Student: The target is a type II toxin-antitoxin system RelE/ParE family toxin from Methanosarcinales: MTYRVVTTPRFEKETKVLFKKDPVLFNRFKKAATSIRDNPECGKPLRNVLKGYRRVHVGHFVLIYEIDGDNNIITLVSFTHHDKAY

The starting binder is a nanobody: QVQLQQSGGGLVQAGGSLRLSCAASGRSLSLYVIGWFRQAPGKEREFVGGIRRYPDSITYADSVRGRFTISRDDAKATVYLQMNSLKPEDTAVYYCATVQLGDISDDESEYDIWGQGTQVTVSS

Folding the sequences together gives this model.
Amino acid sequence: MTYRVVTTPRFEKETKVLFKKDPVLFNRFKKAATSIRDNPECGKPLRNVLKGYRRVHVGHFVLIYEIDGDNNIITLVSFTHHDKAY
Amino acid sequence: QVQLQQSGGGLVQAGGSLRLSCAASGRSLSLYVIGWFRQAPGKEREFVGGIRRYPDSITYADSVRGRFTISRDDAKATVYLQMNSLKPEDTAVYYCATVQLGDISDDESEYDIWGQGTQVTVSS
Repeated sequence: MTYRVVTTPRFEKETKVLFKKDPVLFNRFKKAATSIRDNPECGKPLRNVLKGYRRVHVGHFVLIYEIDGDNNIITLVSFTHHDKAY
Repeated sequence: QVQLQQSGGGLVQAGGSLRLSCAASGRSLSLYVIGWFRQAPGKEREFVGGIRRYPDSITYADSVRGRFTISRDDAKATVYLQMNSLKPEDTAVYYCATVQLGDISDDESEYDIWGQGTQVTVSS
């Protein structure tokens, strides 16, 4: 059973205008999200206050996500420019 | 798993209008492509049109272009098919279908989740 991808309000707020105005970035995001759905452990695990989350880079942005393996859900938590992500 | 609940079908005379609804059980349609298909008795299921976001795009089959309009209401997680100038040949079971992280496609195999179907009957 493949994972279902869901989003947080933060992710939606960060991406709504950005993806509307930058289809190339959206396509790069789409490829990254597809890779995560198909192989959830592909992102780098985060530590300390972000323990339990993983990240991948999409251009100059960081996509932070978490895996719920019990329910086959991947939650896209945030999509933030790398200069502001940490 | 997202579920699609369809509504809005029925019987209408030729020249009339109907609006079909396809409501998703999830919080957001932002990563979904929604396609509309129909299947007339004795025929293969055929593409009617589709809608996606990022970039916003809507595609129609030639047979319905100019008569049907697809729209979405992101707050309600719902997609609509407004059908105007209906003809008897529009009689079919109409289906909405969706896929995450995909593109609009006229190939029904590209869609993972399907609504239950809504009968539309257009009398002459």

Where do they meet?

Tutor: All structures and outcomes here are computed predictions, not assay measurements. Numbering is sequential along each chain, not an antibody scheme. The site spans helices and neighbouring strands of the target. The binder's CDR1 reaches target E12 and F29, CDR2 lies against F19, K20, P23 and F26, and CDR3 meets V5, K30 and A33.

Student: Binder L31 touches target F29, and binder Q100 rests on target V5, hydrogen-bonding to its backbone. Is binding enhanced by L31->F/Q100->R?

Tutor: No, predicted binding is greatly diminished, and no reliable pose emerges. The ring may crowd target F29, or arginine may repel target R37.

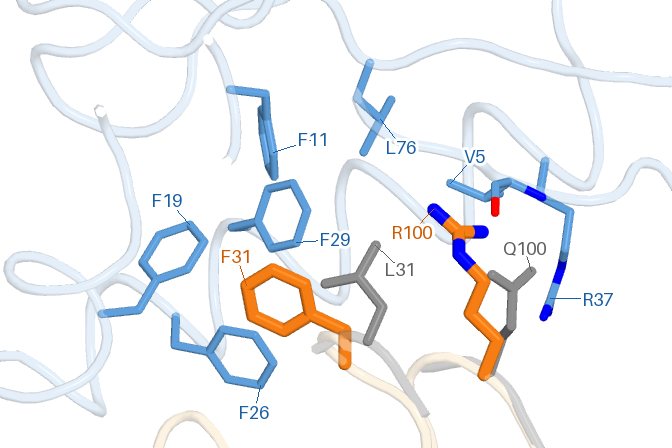
L31->F/Q100->R near target V5, F29 and R37, with old side chains gray, new ones orange and target residues blue. Here and below, any dashes link polar atoms that lie close in one sampled model; only those that persist from model to model count as bonds in the text.

Student: Binder S28 hydrogen-bonds to target E12, while D56 and G102 graze target K20 and K30. True or false: S28->F/D56->T/G102->N would outperform the incumbent, the best design so far.

Tutor: False, it is predicted to underperform badly, with no trustworthy placement. Phenylalanine cannot make serine's hydrogen bond and may be too bulky there.

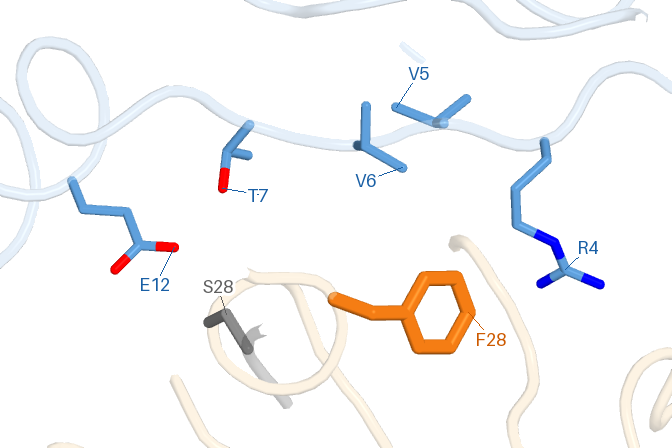
S28->F near target T7 and E12.

Student: Binder L31 touches target F29, Y32 brushes target V5, and Y54 lies against target F19, K20 and F26. Does L31->N/Y32->W/Y54->D reduce affinity?

Tutor: Yes, predicted affinity falls sharply, and the binding mode is uncertain. Polar asparagine and charged aspartate probably make poor partners for the target's phenylalanines.

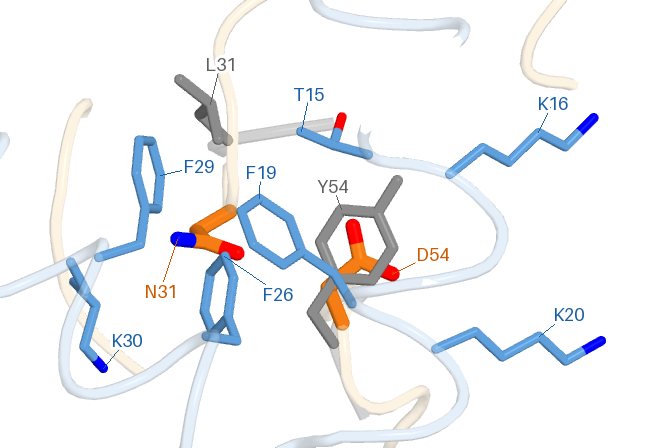
L31->N/Y54->D near target F19, F26 and F29.

Student: Binder L101 rests on target K30 and A33, while Y32 and G102 skim target V5 and K30. Does Y32->F/L101->H/G102->T enhance binding?

Tutor: No, modelled binding is much diminished, with no dependable pose. Histidine may suit leucine's nonpolar contacts poorly, or the loop may need glycine's flexibility.

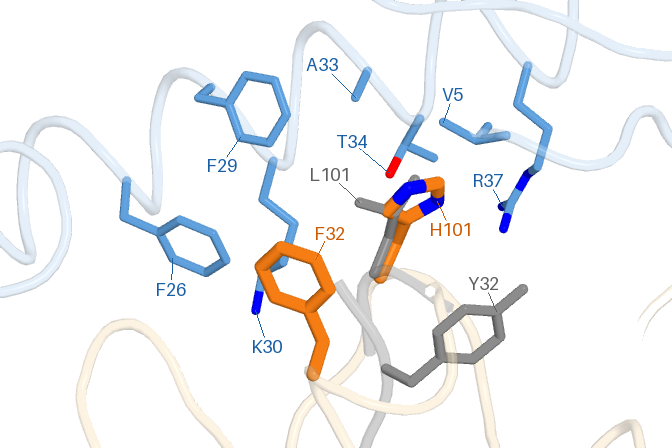
Y32->F/L101->H near target V5, K30 and A33.

Student: Binder Y54 touches target F19, K20 and F26, and binder E110 has no lasting contact. True or false: Y54->F/E110->K would outperform the incumbent.

Tutor: False, it is expected to underperform. F54 touches target K16, F19 and F26, binder P55 gains target F26, and K110 stays unengaged. The contacts don't settle the cause, though extra positive charge may suit this lysine-rich site poorly.

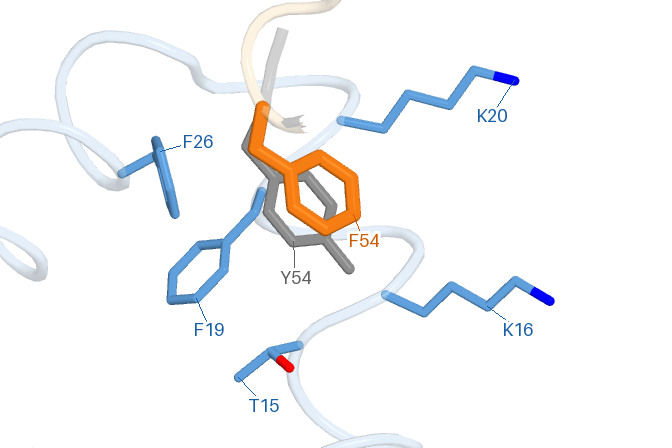
Y54->F near target K16, F19 and F26.

Student: Binder S30 hydrogen-bonds to target E12, R53 grazes target K16 and F26, and Y54 touches target F19, K20 and F26. Does S30->Y/R53->F/Y54->W reduce affinity?

Tutor: No, predicted affinity increases, and this becomes the incumbent. Y30 lies against target F11 and E12 and hydrogen-bonds to T15. W54 rests on target K16 and K20 and hydrogen-bonds to the K16 backbone. F53 has no stable contact. Binder P55 gains target F19, K20 and F26, while binder L101 loses target K30. The larger rings plausibly cover the helix better, though no single substitution can take the credit.

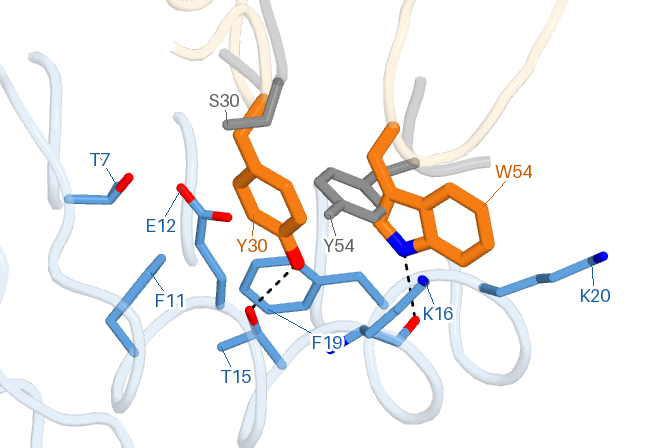
S30->Y/Y54->W near target F11, E12, T15, K16 and K20.

Student: Binder Y30 and W54 now hold that helix, and L101 touches target A33. Is binding enhanced by Y30->W/W54->F/L101->V?

Tutor: No, it is greatly diminished in the prediction, and no credible pose remains. The reshaped rings may fit the helix poorly, and valine may fall short of target A33.

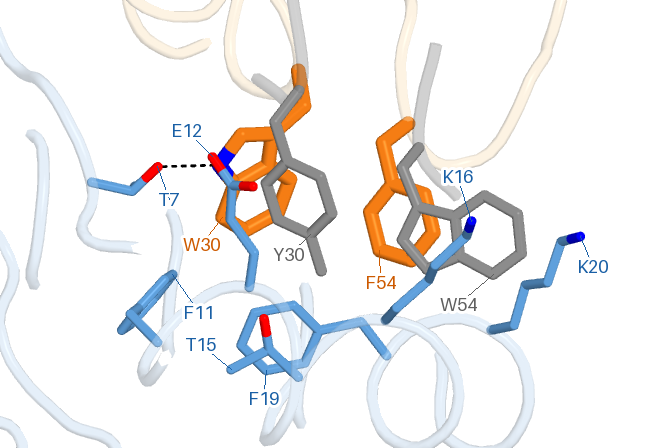
Y30->W/W54->F near target F11, T15 and K16.

Student: Binder S28 hydrogen-bonds to target E12, and binder S57 has no regular partner. True or false: S28->W/S57->R would outperform the incumbent.

Tutor: False, it is predicted to underperform. Neither new side chain holds a contact, so a hydrogen bond seems to be given up for nothing.

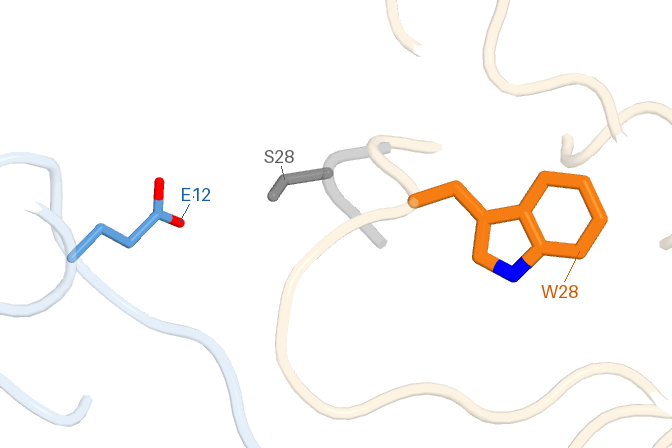
S28->W near target E12.

Student: Binder R52 sits near the like charge of target K30, which forms a salt bridge with binder D103. Does R52->S/D103->E reduce affinity?

Tutor: Yes, computed affinity decreases. S52 has no lasting contact, and E103 keeps the bridge. Binder W54 gains target F19, but binder P55 loses target F19 and K20. Disturbed CDR2 packing may outweigh any relief from repulsion.

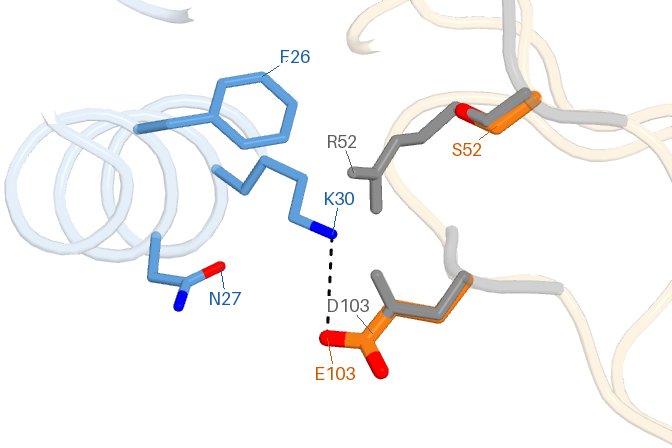
R52->S/D103->E near target F26 and K30.

Student: Binder R27 lies near target R4, also positive, and binder Y30 engages target F11, E12 and T15. Is binding enhanced by R27->L/Y30->L?

Tutor: No, predicted binding is greatly diminished. L27 is unengaged, and L30 only brushes target F11, T15 and F26. Binder L31 gains target V5, and the backbones of binder Q100 and G102 hydrogen-bond to target R37 and K30. However, binder P55 loses target F19 and K20, and the D103 salt bridge breaks. Leucine at 30 may seat poorly and let the interface shift.

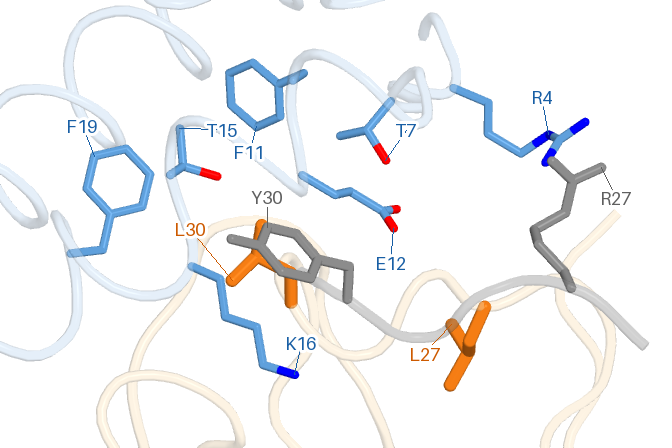
R27->L/Y30->L near target R4, F11 and T15.

Student: Binder Y30 and W54 lie along the helix, hydrogen-bonding to target T15 and the K16 backbone. True or false: Y30->F/W54->L would outperform the incumbent.

Tutor: False, the two are predicted to roughly tie, so the incumbent stays. F30 touches target T7, F11 and E12, L54 meets target T15 and F19, and binder L31 gains target V5. Binder S28 loses its hydrogen bond, and R52 is no longer close to target K30. Nonpolar contact and less repulsion may offset the missing hydrogen bonds.

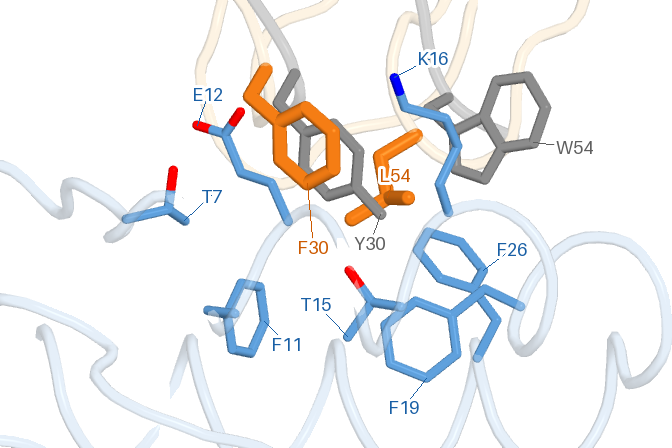
Y30->F/W54->L near target F11, T15 and F19.

Student: Binder S28 hydrogen-bonds to target E12, R52 lies near target K30, and D56 grazes target K20. Does S28->W/R52->I/D56->V reduce affinity?

Tutor: Yes, predicted affinity drops steeply. Without a reliable pose, contacts cannot explain it, though earlier designs altering 28 or 52 also lose ground.

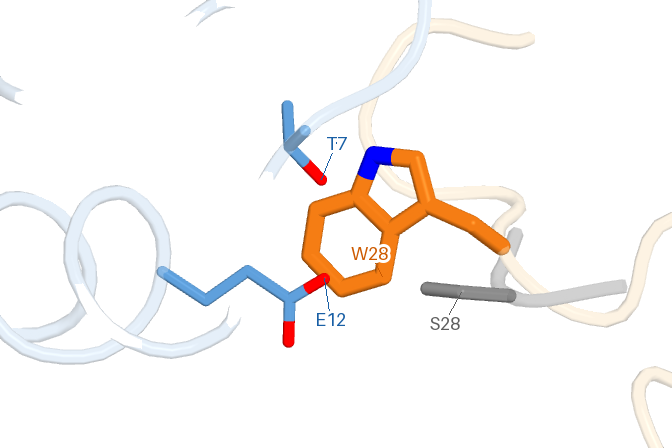
S28->W near target T7 and E12.

Student: Binder Y30 engages target F11, E12 and T15, W54 touches target K16 and K20, and Q100 holds target V5. Is binding enhanced by Y30->S/W54->L/Q100->E?

Tutor: No, predicted binding is essentially unaltered, and the incumbent stays. S30 hydrogen-bonds to target E12, which binder S28 releases, and L54 touches target F11, E12 and K16. E100 keeps target V5 and adds a salt bridge to target R37. Again binder L31 gains target V5, and R52 leaves target K30. The new bridge may help compensate for the lost rings.

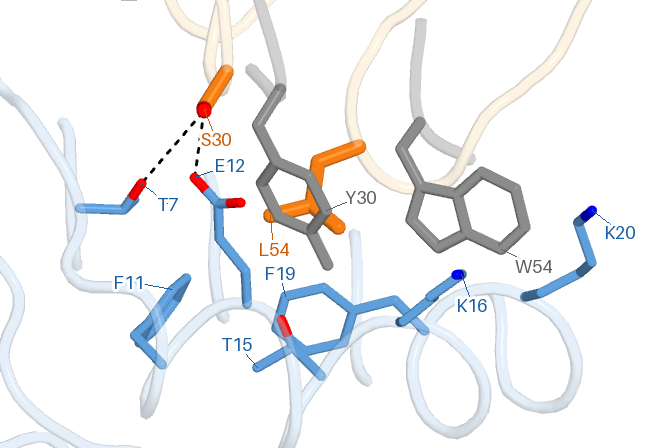
Y30->S/W54->L near target F11, E12 and K16.

Student: Binder S28 hydrogen-bonds to target E12, L101 touches target A33, and G102 skims target K30. True or false: S28->K/L101->H/G102->W would outperform the incumbent.

Tutor: False, it is predicted to underperform badly, with no convincing placement. Bulk at 28 or 102, or polarity at 101, could each be responsible.

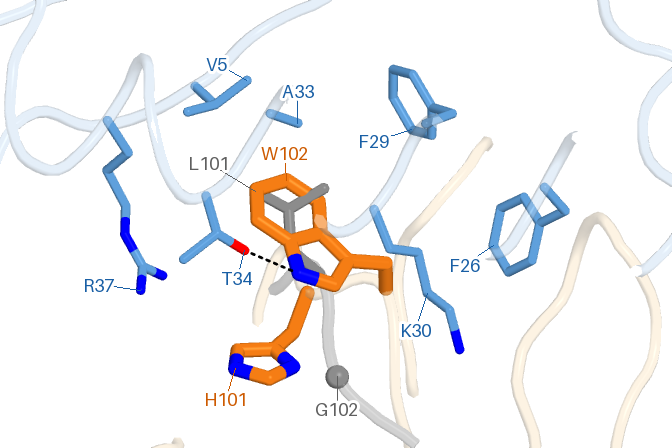
L101->H/G102->W near target F29, K30 and A33.

Student: Binder R27 sits near target R4, and binder D56 brushes target K20. Does R27->G/D56->V reduce affinity?

Tutor: No, predicted affinity increases, and this becomes the incumbent. Neither new residue holds a contact, but the backbone of binder G26 hydrogen-bonds to target R4, and binder L101 gains target F29. Removing repulsion may let CDR1 approach. R27->L also removes that charge, but comes with Y30->L and lacks glycine's flexibility. V56 may contribute too.

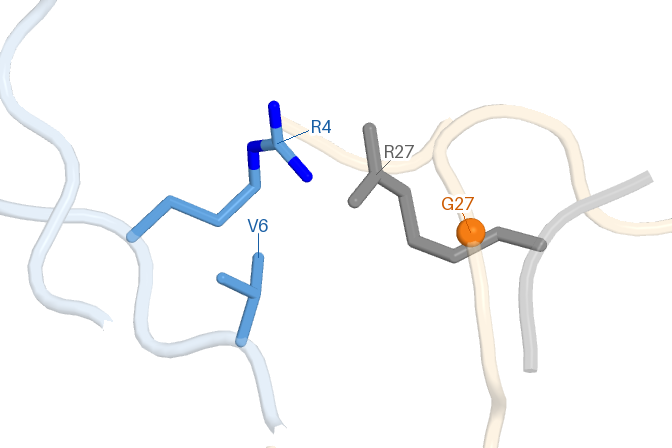
R27->G near target R4 and V6.

Student: Binder S28 hydrogen-bonds to target E12, and D103 pairs with target K30. Is binding enhanced by S28->W/D103->E?

Tutor: No, modelled binding is diminished. W28 touches target T7, F11, E12 and F19, and E103 keeps the bridge. Binder Q1 gains target R4, and binder W54 touches target F19 and hydrogen-bonds to its backbone. But binder G26 loses its hydrogen bond, and Y30 loses target F11 and E12. W28 seems to compete with Y30 for that surface.

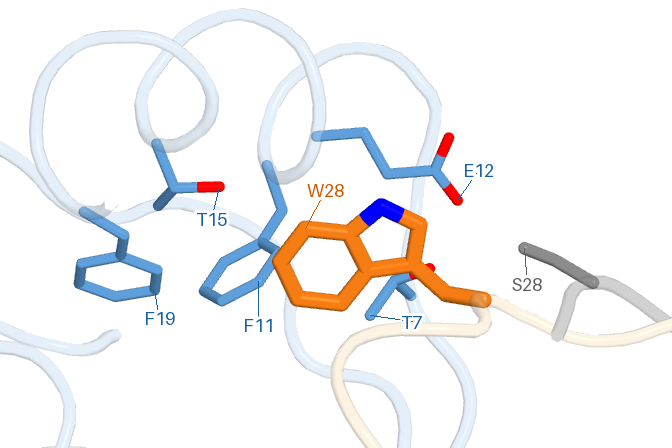
S28->W near target T7, F11, E12 and F19.

Student: Which design is best overall?

Tutor: R27->G/S30->Y/R53->F/Y54->W/D56->V is predicted to bind far better than the start, with moderate confidence in its interface: QVQLQQSGGGLVQAGGSLRLSCAASGGSLYLYVIGWFRQAPGKEREFVGGIRFWPVSITYADSVRGRFTISRDDAKATVYLQMNSLKPEDTAVYYCATVQLGDISDDESEYDIWGQGTQVTVSS

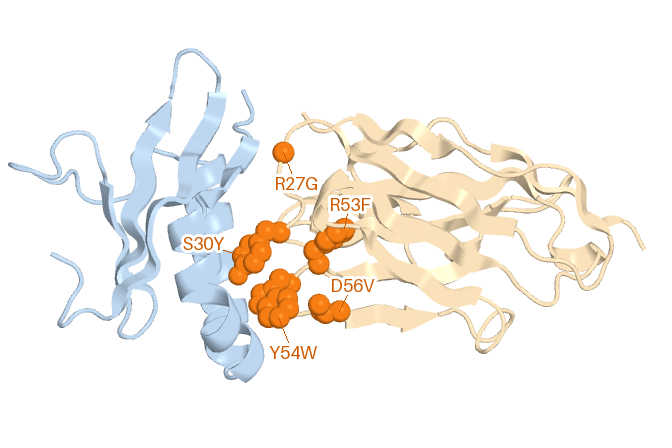
The final complex, with the target pale blue, the binder pale orange and side chains differing from the start as orange spheres.

Student: What does this target want from a binder?

Tutor: The predictions favor binder Y30 and W54 along the target helix from F11 to K20, although F30 with L54 does about as well, as does S30 with L54 and E100. They favor nonpolar binder L31, P55 and L101 against the target's phenylalanines, R52 against target F26, Q100 hydrogen-bonding to the target V5 backbone, D103 paired with target K30, and small residues at binder 27 and 28. They disfavor bulk at 28, small polar replacements at 31 and 54, and changes to R52, L101 or G102, though each lesson rests on combined substitutions.